Refining a nanobody against a FeoA-like protein

The starting nanobody gripped its target, a ferrous iron transporter FeoA-like domain-containing protein, mainly through CDR3. That loop paired backbone to backbone with target A60 and R62 and laid hydrophobic side chains against a helix and the neighboring strand. CDR2 sat alongside, near target R42, P49 and I51. All structures and binding effects here were computed, not measured.

Target sequence: MSLYDLNLGEKAIIKYINGDDKLTKRLLALGCIEGTEIELKRIAPLGDPIIVNLRGFDLAIRKKDAKNIFLAV

Starting nanobody: EVQLLESGGGEVQPGGSLRLSCAASGFTFSDYVMSWYRQAPGKQREWVSTIFPGGGTVYAESVKGRFTISRDNAKNTLYLQMSSLRAEDTAVYYCAAVGGDFSIIMYTGEKFYDYWGQGTLVTVKP

Predicted starting complex, target first:
């Protein structure tokens, strides 16, 4: 299950991030890794980007990148 | 060369309205994330609102329902329609831009924006 499959207002734990070193490095720079809790706050009208809360920060994530962030069920 | 130029500031009575504009040049405007920030005297600069490529909008809680961010991609112009203005809205308002090629950004963090305007002053009289 990827971050893009999360329902509005739901929280989940990041399990792993597929394939994109740039995305991984950006998350690490925010102090966010495997085991970090993420909440889906909002979805833009066209489904891109999505707005999540991660460690108290509101982040915009592109649809393509959200599909590469996998969650613990 | 990238330029952002704000306009539309001025004095207004409490409860009044103003429309701010930010004319943009030097980049593909429609691809950029655009934001408004403001700085009141003696305070840190604070995020007001963001509009994304594709038209999604988000607002600071203090302005939600009173301010509307919009963009006109044909005119390369960002707008902030301000209504029901209050004394605490008095500030210099800045537009800011970052490229639409982002994967992930903290859109409320001023360090994530590449370009800034010089600001336009909005004064709401007591």
């Amino acid at each position: 299950m990827s971050l893009y499959d999360l329902n509005l207002g739901e929280k989940a734990i990041i399990k792993y991030i597929n394939g994109d070193d740039k995305l991984t490095k950006r998350l690490l720079a925010l102090g966010c890794i495997e085991g970090t809790e993420i909440e889906l706050k909002r979805i833009a009208p066209l489904g891109d980007p999505i707005i999540v809360n991660l460690r108290g920060f509101d982040l915009a994530i592109r649809k393509k990148d959200a599909k590469n962030i996998f969650l613990a069920v | 060369e990238v330029q952002l130029l704000e306009s539309g500031g001025g004095e207004v009575q409490p409860g009044g309205s103003l429309r701010l504009s930010c004319a943009a040049s030097g980049f593909t405007f429609s691809d950029y994330v655009m934001s408004w920030y403001r700085q009141a005297p003696g305070k840190q600069r604070e995020w007001v609102s963001t509009i994304f490529p594709g038209g999604g909008t988000v607002y600071a809680e203090s302005v939600k329902g009173r301010f509307t961010i919009s963009r006109d991609n044909a005119k390369n112009t960002l707008y902030l329609q301000m209504s029901s203005l209050r004394a605490e809205d008095t500030a210099v308002y800045y537009c800011a831009a970052v490229g639409g090629d982002f994967s992930i950004i903290m859109y409320t963090g001023e360090k994530f924006y590449d370009y800034w305007g010089q600001g336009t002053l909005v004064t709401v009289k007591p």

Residues are numbered sequentially along each chain, not by an antibody scheme, and every edit is to the nanobody.

The first step combined G56->W in CDR2 with Y107->R in CDR3. G56 had grazed target A44 and P45, while Y107 had rested on target I51, D58, L59 and A60. The pair was strongly disfavored by the calculation, and no reliable bound arrangement emerged. Either a charge on a largely nonpolar patch or the bulk of tryptophan could have been responsible.

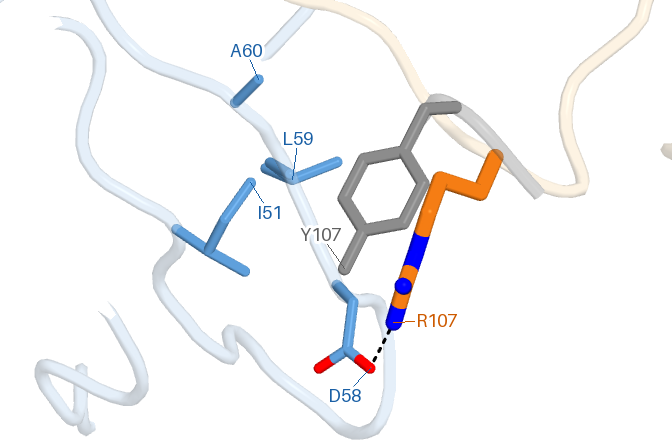
Y107->R beside target I51, D58, L59 and A60, with the old side chain gray, the new one orange and the target residues blue. The close-ups each come from a single predicted structure, whose polar contacts are dashed; the text counts only contacts that most of the models share.

The second step paired G56->F with F112->W. G56 had only skimmed target A44 and P45, as F112 in CDR3 had target L30. This variant was predicted to bind more tightly and became the current lead. F56 lay against target R42, A44, P45 and I51, and W112 settled on target L30. Both larger rings probably filled loose space, though their contributions were not separated.

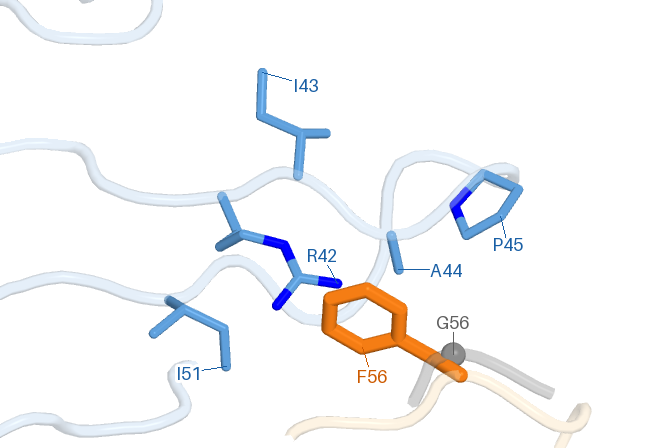
G56->F near target R42, A44, P45 and I51.

Next, I104->V shortened a CDR3 side chain nestled among target L23, L27, L30, L59 and I61. The edit was predicted to be harmless but no help, and was not kept. Valine traded contact with target L23 for packing and a backbone hydrogen bond at target R26, perhaps an even exchange.

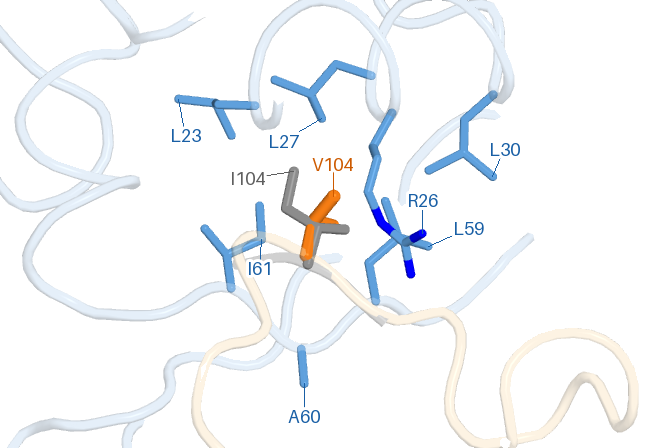
I104->V among target L23, R26, L27, L30, L59 and I61.

The fourth step made S103->V and I105->L. The old residues had paired with the backbone of target R62 and A60 respectively, and S103 had also hydrogen-bonded to target D65. The result was a much poorer predicted binder that could not be placed with confidence. Valine lacks serine's hydroxyl, so losing the bond to D65 was a plausible cause.

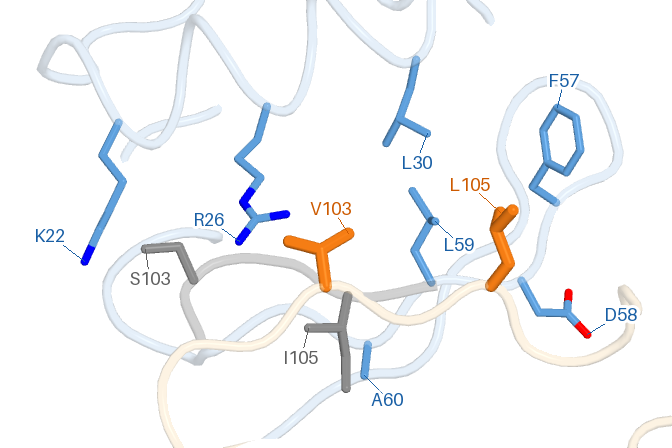
S103->V and I105->L laid onto the earlier design's pose, with target K22, R26, L59 and A60.

Then came F52->W with I105->V. F52 in CDR2 had covered target P49, I51 and A60, and I105 had made its backbone bond to A60. The variant was predicted to bind far more weakly. Both positions kept their partners and nanobody F56 reached P49, but nanobody G100 lost its bond to target R62, and F102 in the same loop left P49 and A60. Either edit may have displaced CDR3.

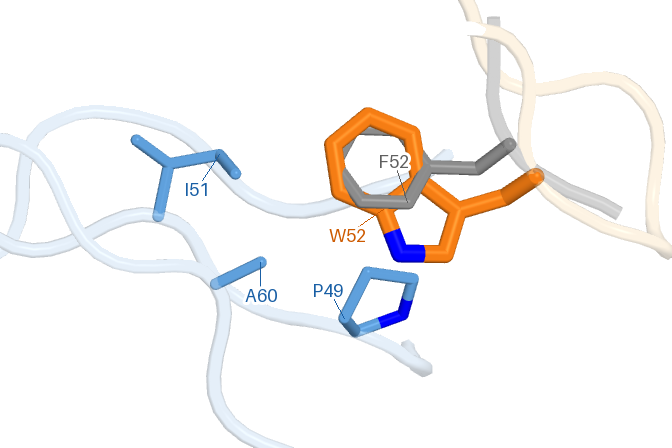
F52->W beside target P49, I51 and A60.

The sixth step tried I105->L alone, at the residue paired with target A60. It was predicted to be helpful and joined the current lead. Leucine made the same backbone bond, so the contacts did not explain the gain. The result did point to S103->V as the damaging edit in the fourth step.

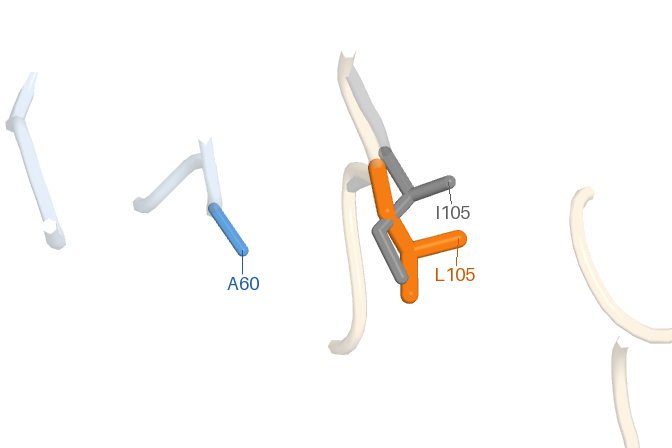
I105->L next to target A60.

The seventh step combined L105->I with T108->V in CDR3. L105 had bonded to target A60, and T108 had brushed target D58. The calculation strongly disfavored the pair. Isoleucine kept the bond and packed against A60, while V108 made no lasting contact. Undoing the leucine probably accounted for some of the loss, leaving the role of V108 uncertain.

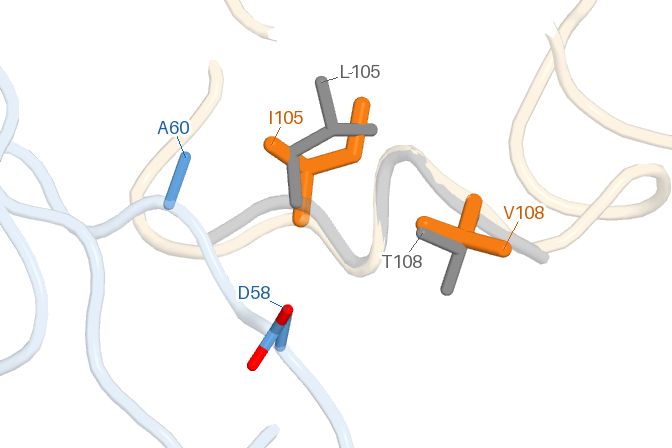
L105->I and T108->V with target D58 and A60.

F102->E and M106->Y followed, both in CDR3. F102 had lain against target P49, A60 and R62, and M106 against target F57 and L59. Binding was predicted to be much weaker. Y106 kept methionine's partners, whereas E102 gave up the ring's contacts for a salt bridge with target R26. An ion pair may have been poor compensation for that packing, although tyrosine could also have contributed.

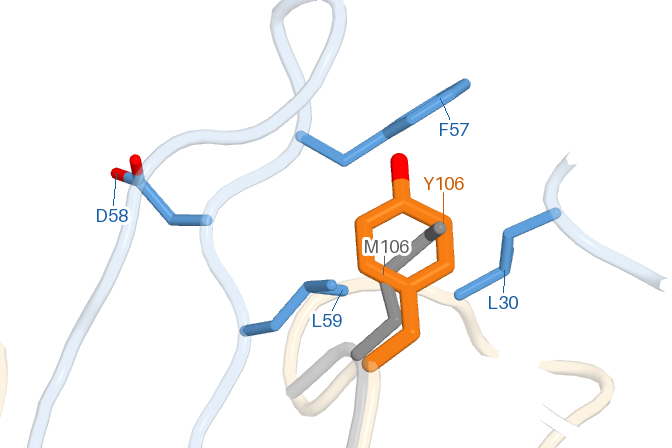
M106->Y near target L30, F57, D58 and L59.

The ninth step paired L105->R with T108->V, changing the residues that bonded to target A60 and grazed target D58. This was a far poorer predicted binder, with no dependable docking. A long, charged side chain may have disturbed the backbone pairing, but neither edit was tested alone.

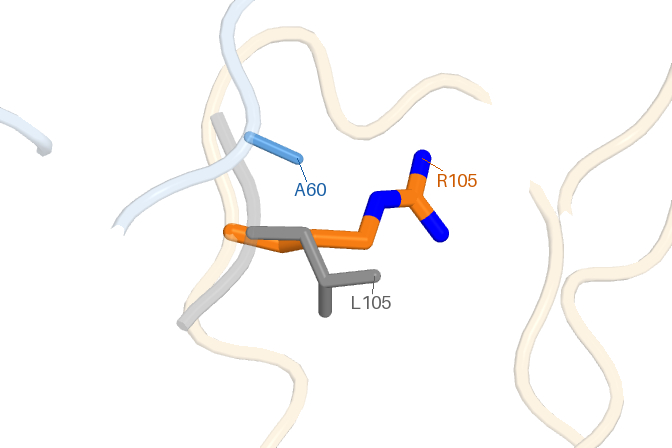
L105->R next to target A60.

G99->P then altered a CDR3 residue with no regular target contact. The calculation was essentially indifferent, and glycine stayed. Proline also remained clear of the target, and the loop apparently tolerated a stiffer backbone there.

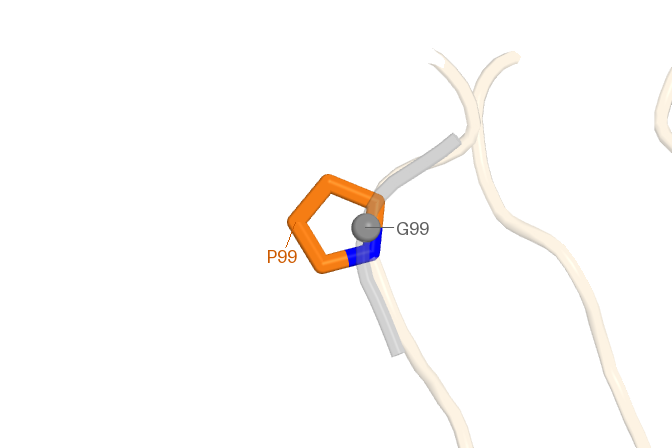
G99->P, with no target residue close enough to draw.

The eleventh step joined V58->L to I104->V. V58 in CDR2 had just reached target R42, and I104 had contacted target L23, L27, L59 and I61. The pair was favored by the calculation, and both edits entered the current lead. L58 packed against target R42 and I51, while V104 kept L27 and L59 and made a backbone hydrogen bond to target R26. Since I104->V had been neutral on an earlier lead, leucine's longer reach was the likelier source of the gain.

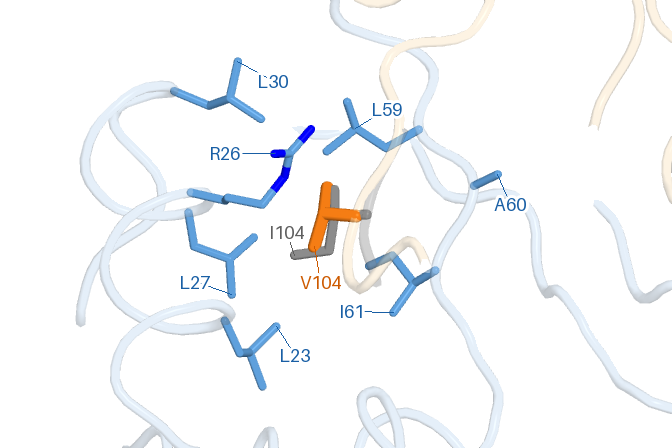
I104->V with target R26, L27 and L59.

The twelfth step made F52->P and F56->S. F52 had touched target P49 and A60, and F56 had spanned target R42, A44, P45, P49 and I51. The combination was predicted to be very harmful and gave no convincing complex. Removing both rings presumably stripped CDR2 of much of its hydrophobic face.

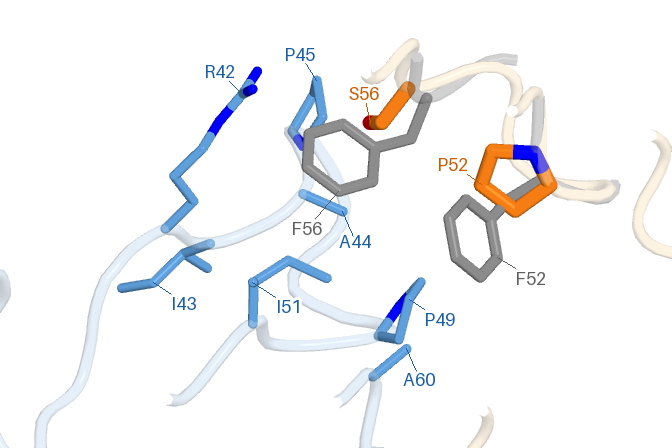
F52->P and F56->S laid onto the earlier design's pose, with target R42, P45, P49, I51 and A60.

Next were F52->Y and S103->P. F52 had sat on target P49 and A60, while S103 had touched target L23 and bonded to target R62 and D65. The variant was predicted to bind much more weakly, and its placement was uncertain. Proline has neither a backbone NH nor a hydroxyl, which could explain the loss, though tyrosine's share was unknown.

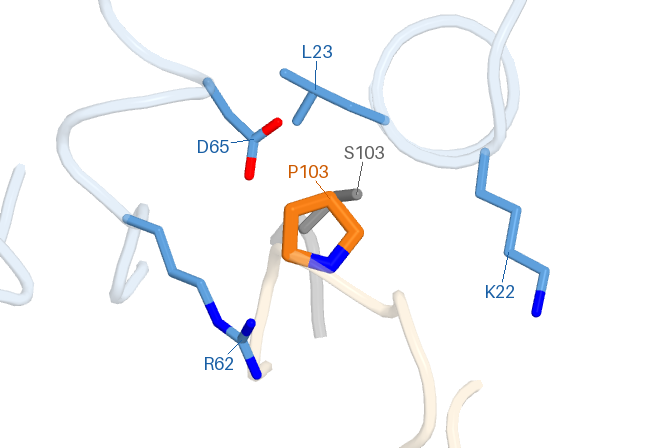
S103->P near target K22, L23, R62 and D65.

The fourteenth step, L105->T, placed a small polar residue where leucine had paired with target A60. It was strongly disfavored by the calculation. The backbone bond survived, but nanobody G100 lost its bond to target R62, and nanobody F102 came away from target P49 and A60. The side chain at 105 thus seemed to influence how the rest of the loop sat.

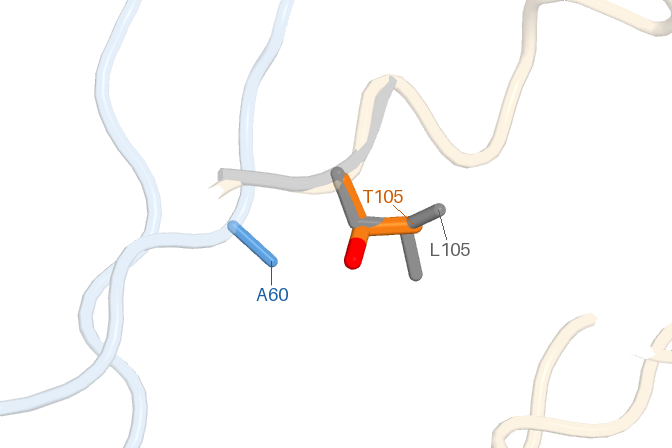
L105->T next to target A60.

F56->D was then combined with F102->M. F56 had covered the target patch around R42, P45 and I51, and F102 had met target P49, A60, I61 and R62. This made a much poorer predicted binder, without a trustworthy bound model. Burying aspartate against mostly nonpolar groups may have been costly despite the nearby arginine, and methionine may have replaced the flat ring poorly.

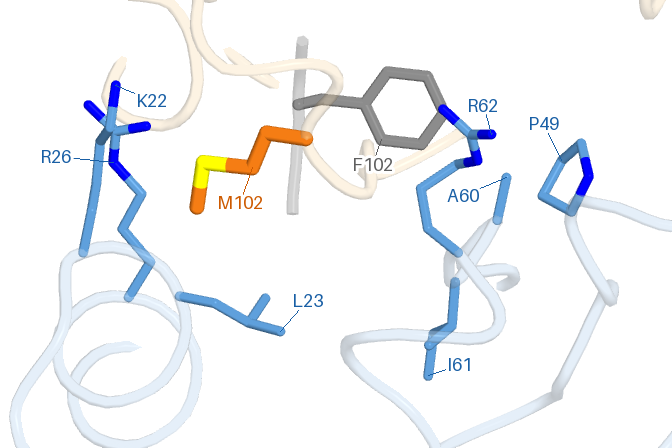
F102->M near target P49, A60, I61 and R62.

The sixteenth step brought G100->D and Y107->F. The G100 backbone had bonded to target R62, and Y107 had leaned on target I51, D58 and L59. The pair was predicted to be very harmful. Yet D100 kept the bond and added a salt bridge with R62, while F107 lost L59 but gained backbone pairing with D58. These contacts offered no clear explanation; glycine's flexibility or tyrosine's hydroxyl may have mattered.

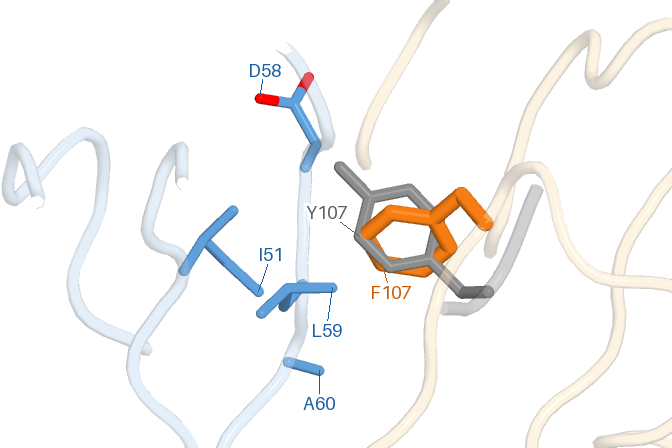
Y107->F beside target I51, D58, L59 and A60.

V104->W enlarged a residue that had touched target L27 and L59 and bonded to target R26. The variant was predicted to bind far more weakly. Tryptophan contacted target L23, R26, L27, L30, L59 and I61 and hydrogen-bonded to the L23 backbone. However, nanobody L58 lost target R42 and nanobody W112 lost target L30, suggesting that the large ring pried other parts of the interface apart.

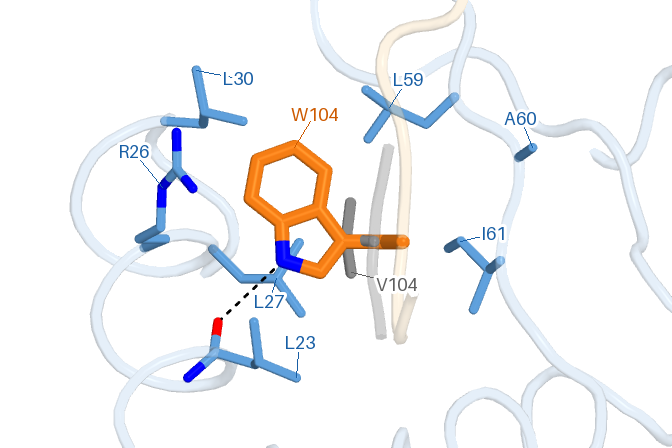
V104->W among target L23, R26, L27, L30, L59 and I61.

The eighteenth step, L105->V, shortened the residue paired with target A60. The calculation strongly disfavored it, although the backbone bond persisted and nanobody D101 gained a salt bridge with target K22. The contacts did not account for this. Valine, threonine and isoleucine all branch at the beta carbon and all trailed leucine, so that shape may have suited this loop poorly.

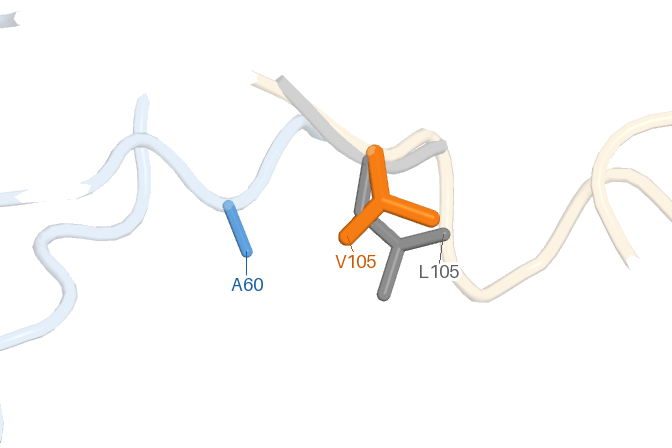
L105->V next to target A60.

The best design carried G56->F, V58->L, I104->V, I105->L and F112->W. It was a far better predicted binder than the start, with a confidently modeled interface.

Final nanobody: EVQLLESGGGEVQPGGSLRLSCAASGFTFSDYVMSWYRQAPGKQREWVSTIFPGGFTLYAESVKGRFTISRDNAKNTLYLQMSSLRAEDTAVYYCAAVGGDFSVLMYTGEKWYDYWGQGTLVTVKP

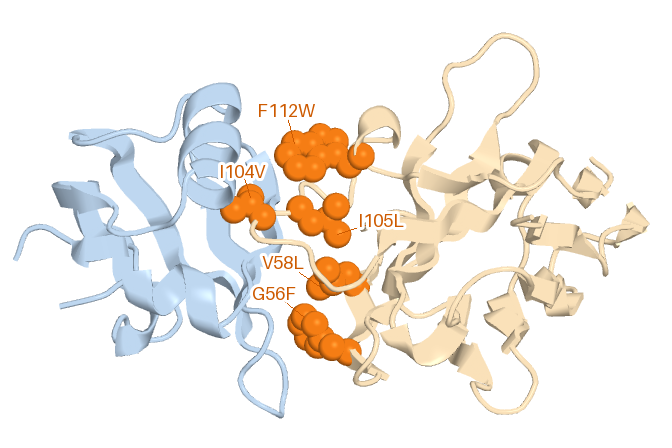
The final complex, with the target pale blue, the nanobody pale orange and the side chains that differ from the start as orange spheres.

Against this target, the predictions favored a CDR3 that paired with the backbone of target A60 and R62, with serine at nanobody position 103 to reach target D65 and leucine at 105. Around that core, the best model kept glycine at 100, a modest aliphatic residue at 104, and hydrophobic packing from F102, M106, Y107 and W112. In CDR2, the predictions favored phenylalanines at 52 and 56 and leucine at 58, covering the target surface around R42, P45, P49 and I51.

They disfavored beta-branched residues at 105 and tryptophan at 104. Variants that replaced nanobody F52 or S103, or put a charge at 56, 100, 102, 105 or 107, also fared badly, though each carried a second edit. New salt bridges and broader contacts did not by themselves make a better predicted binder.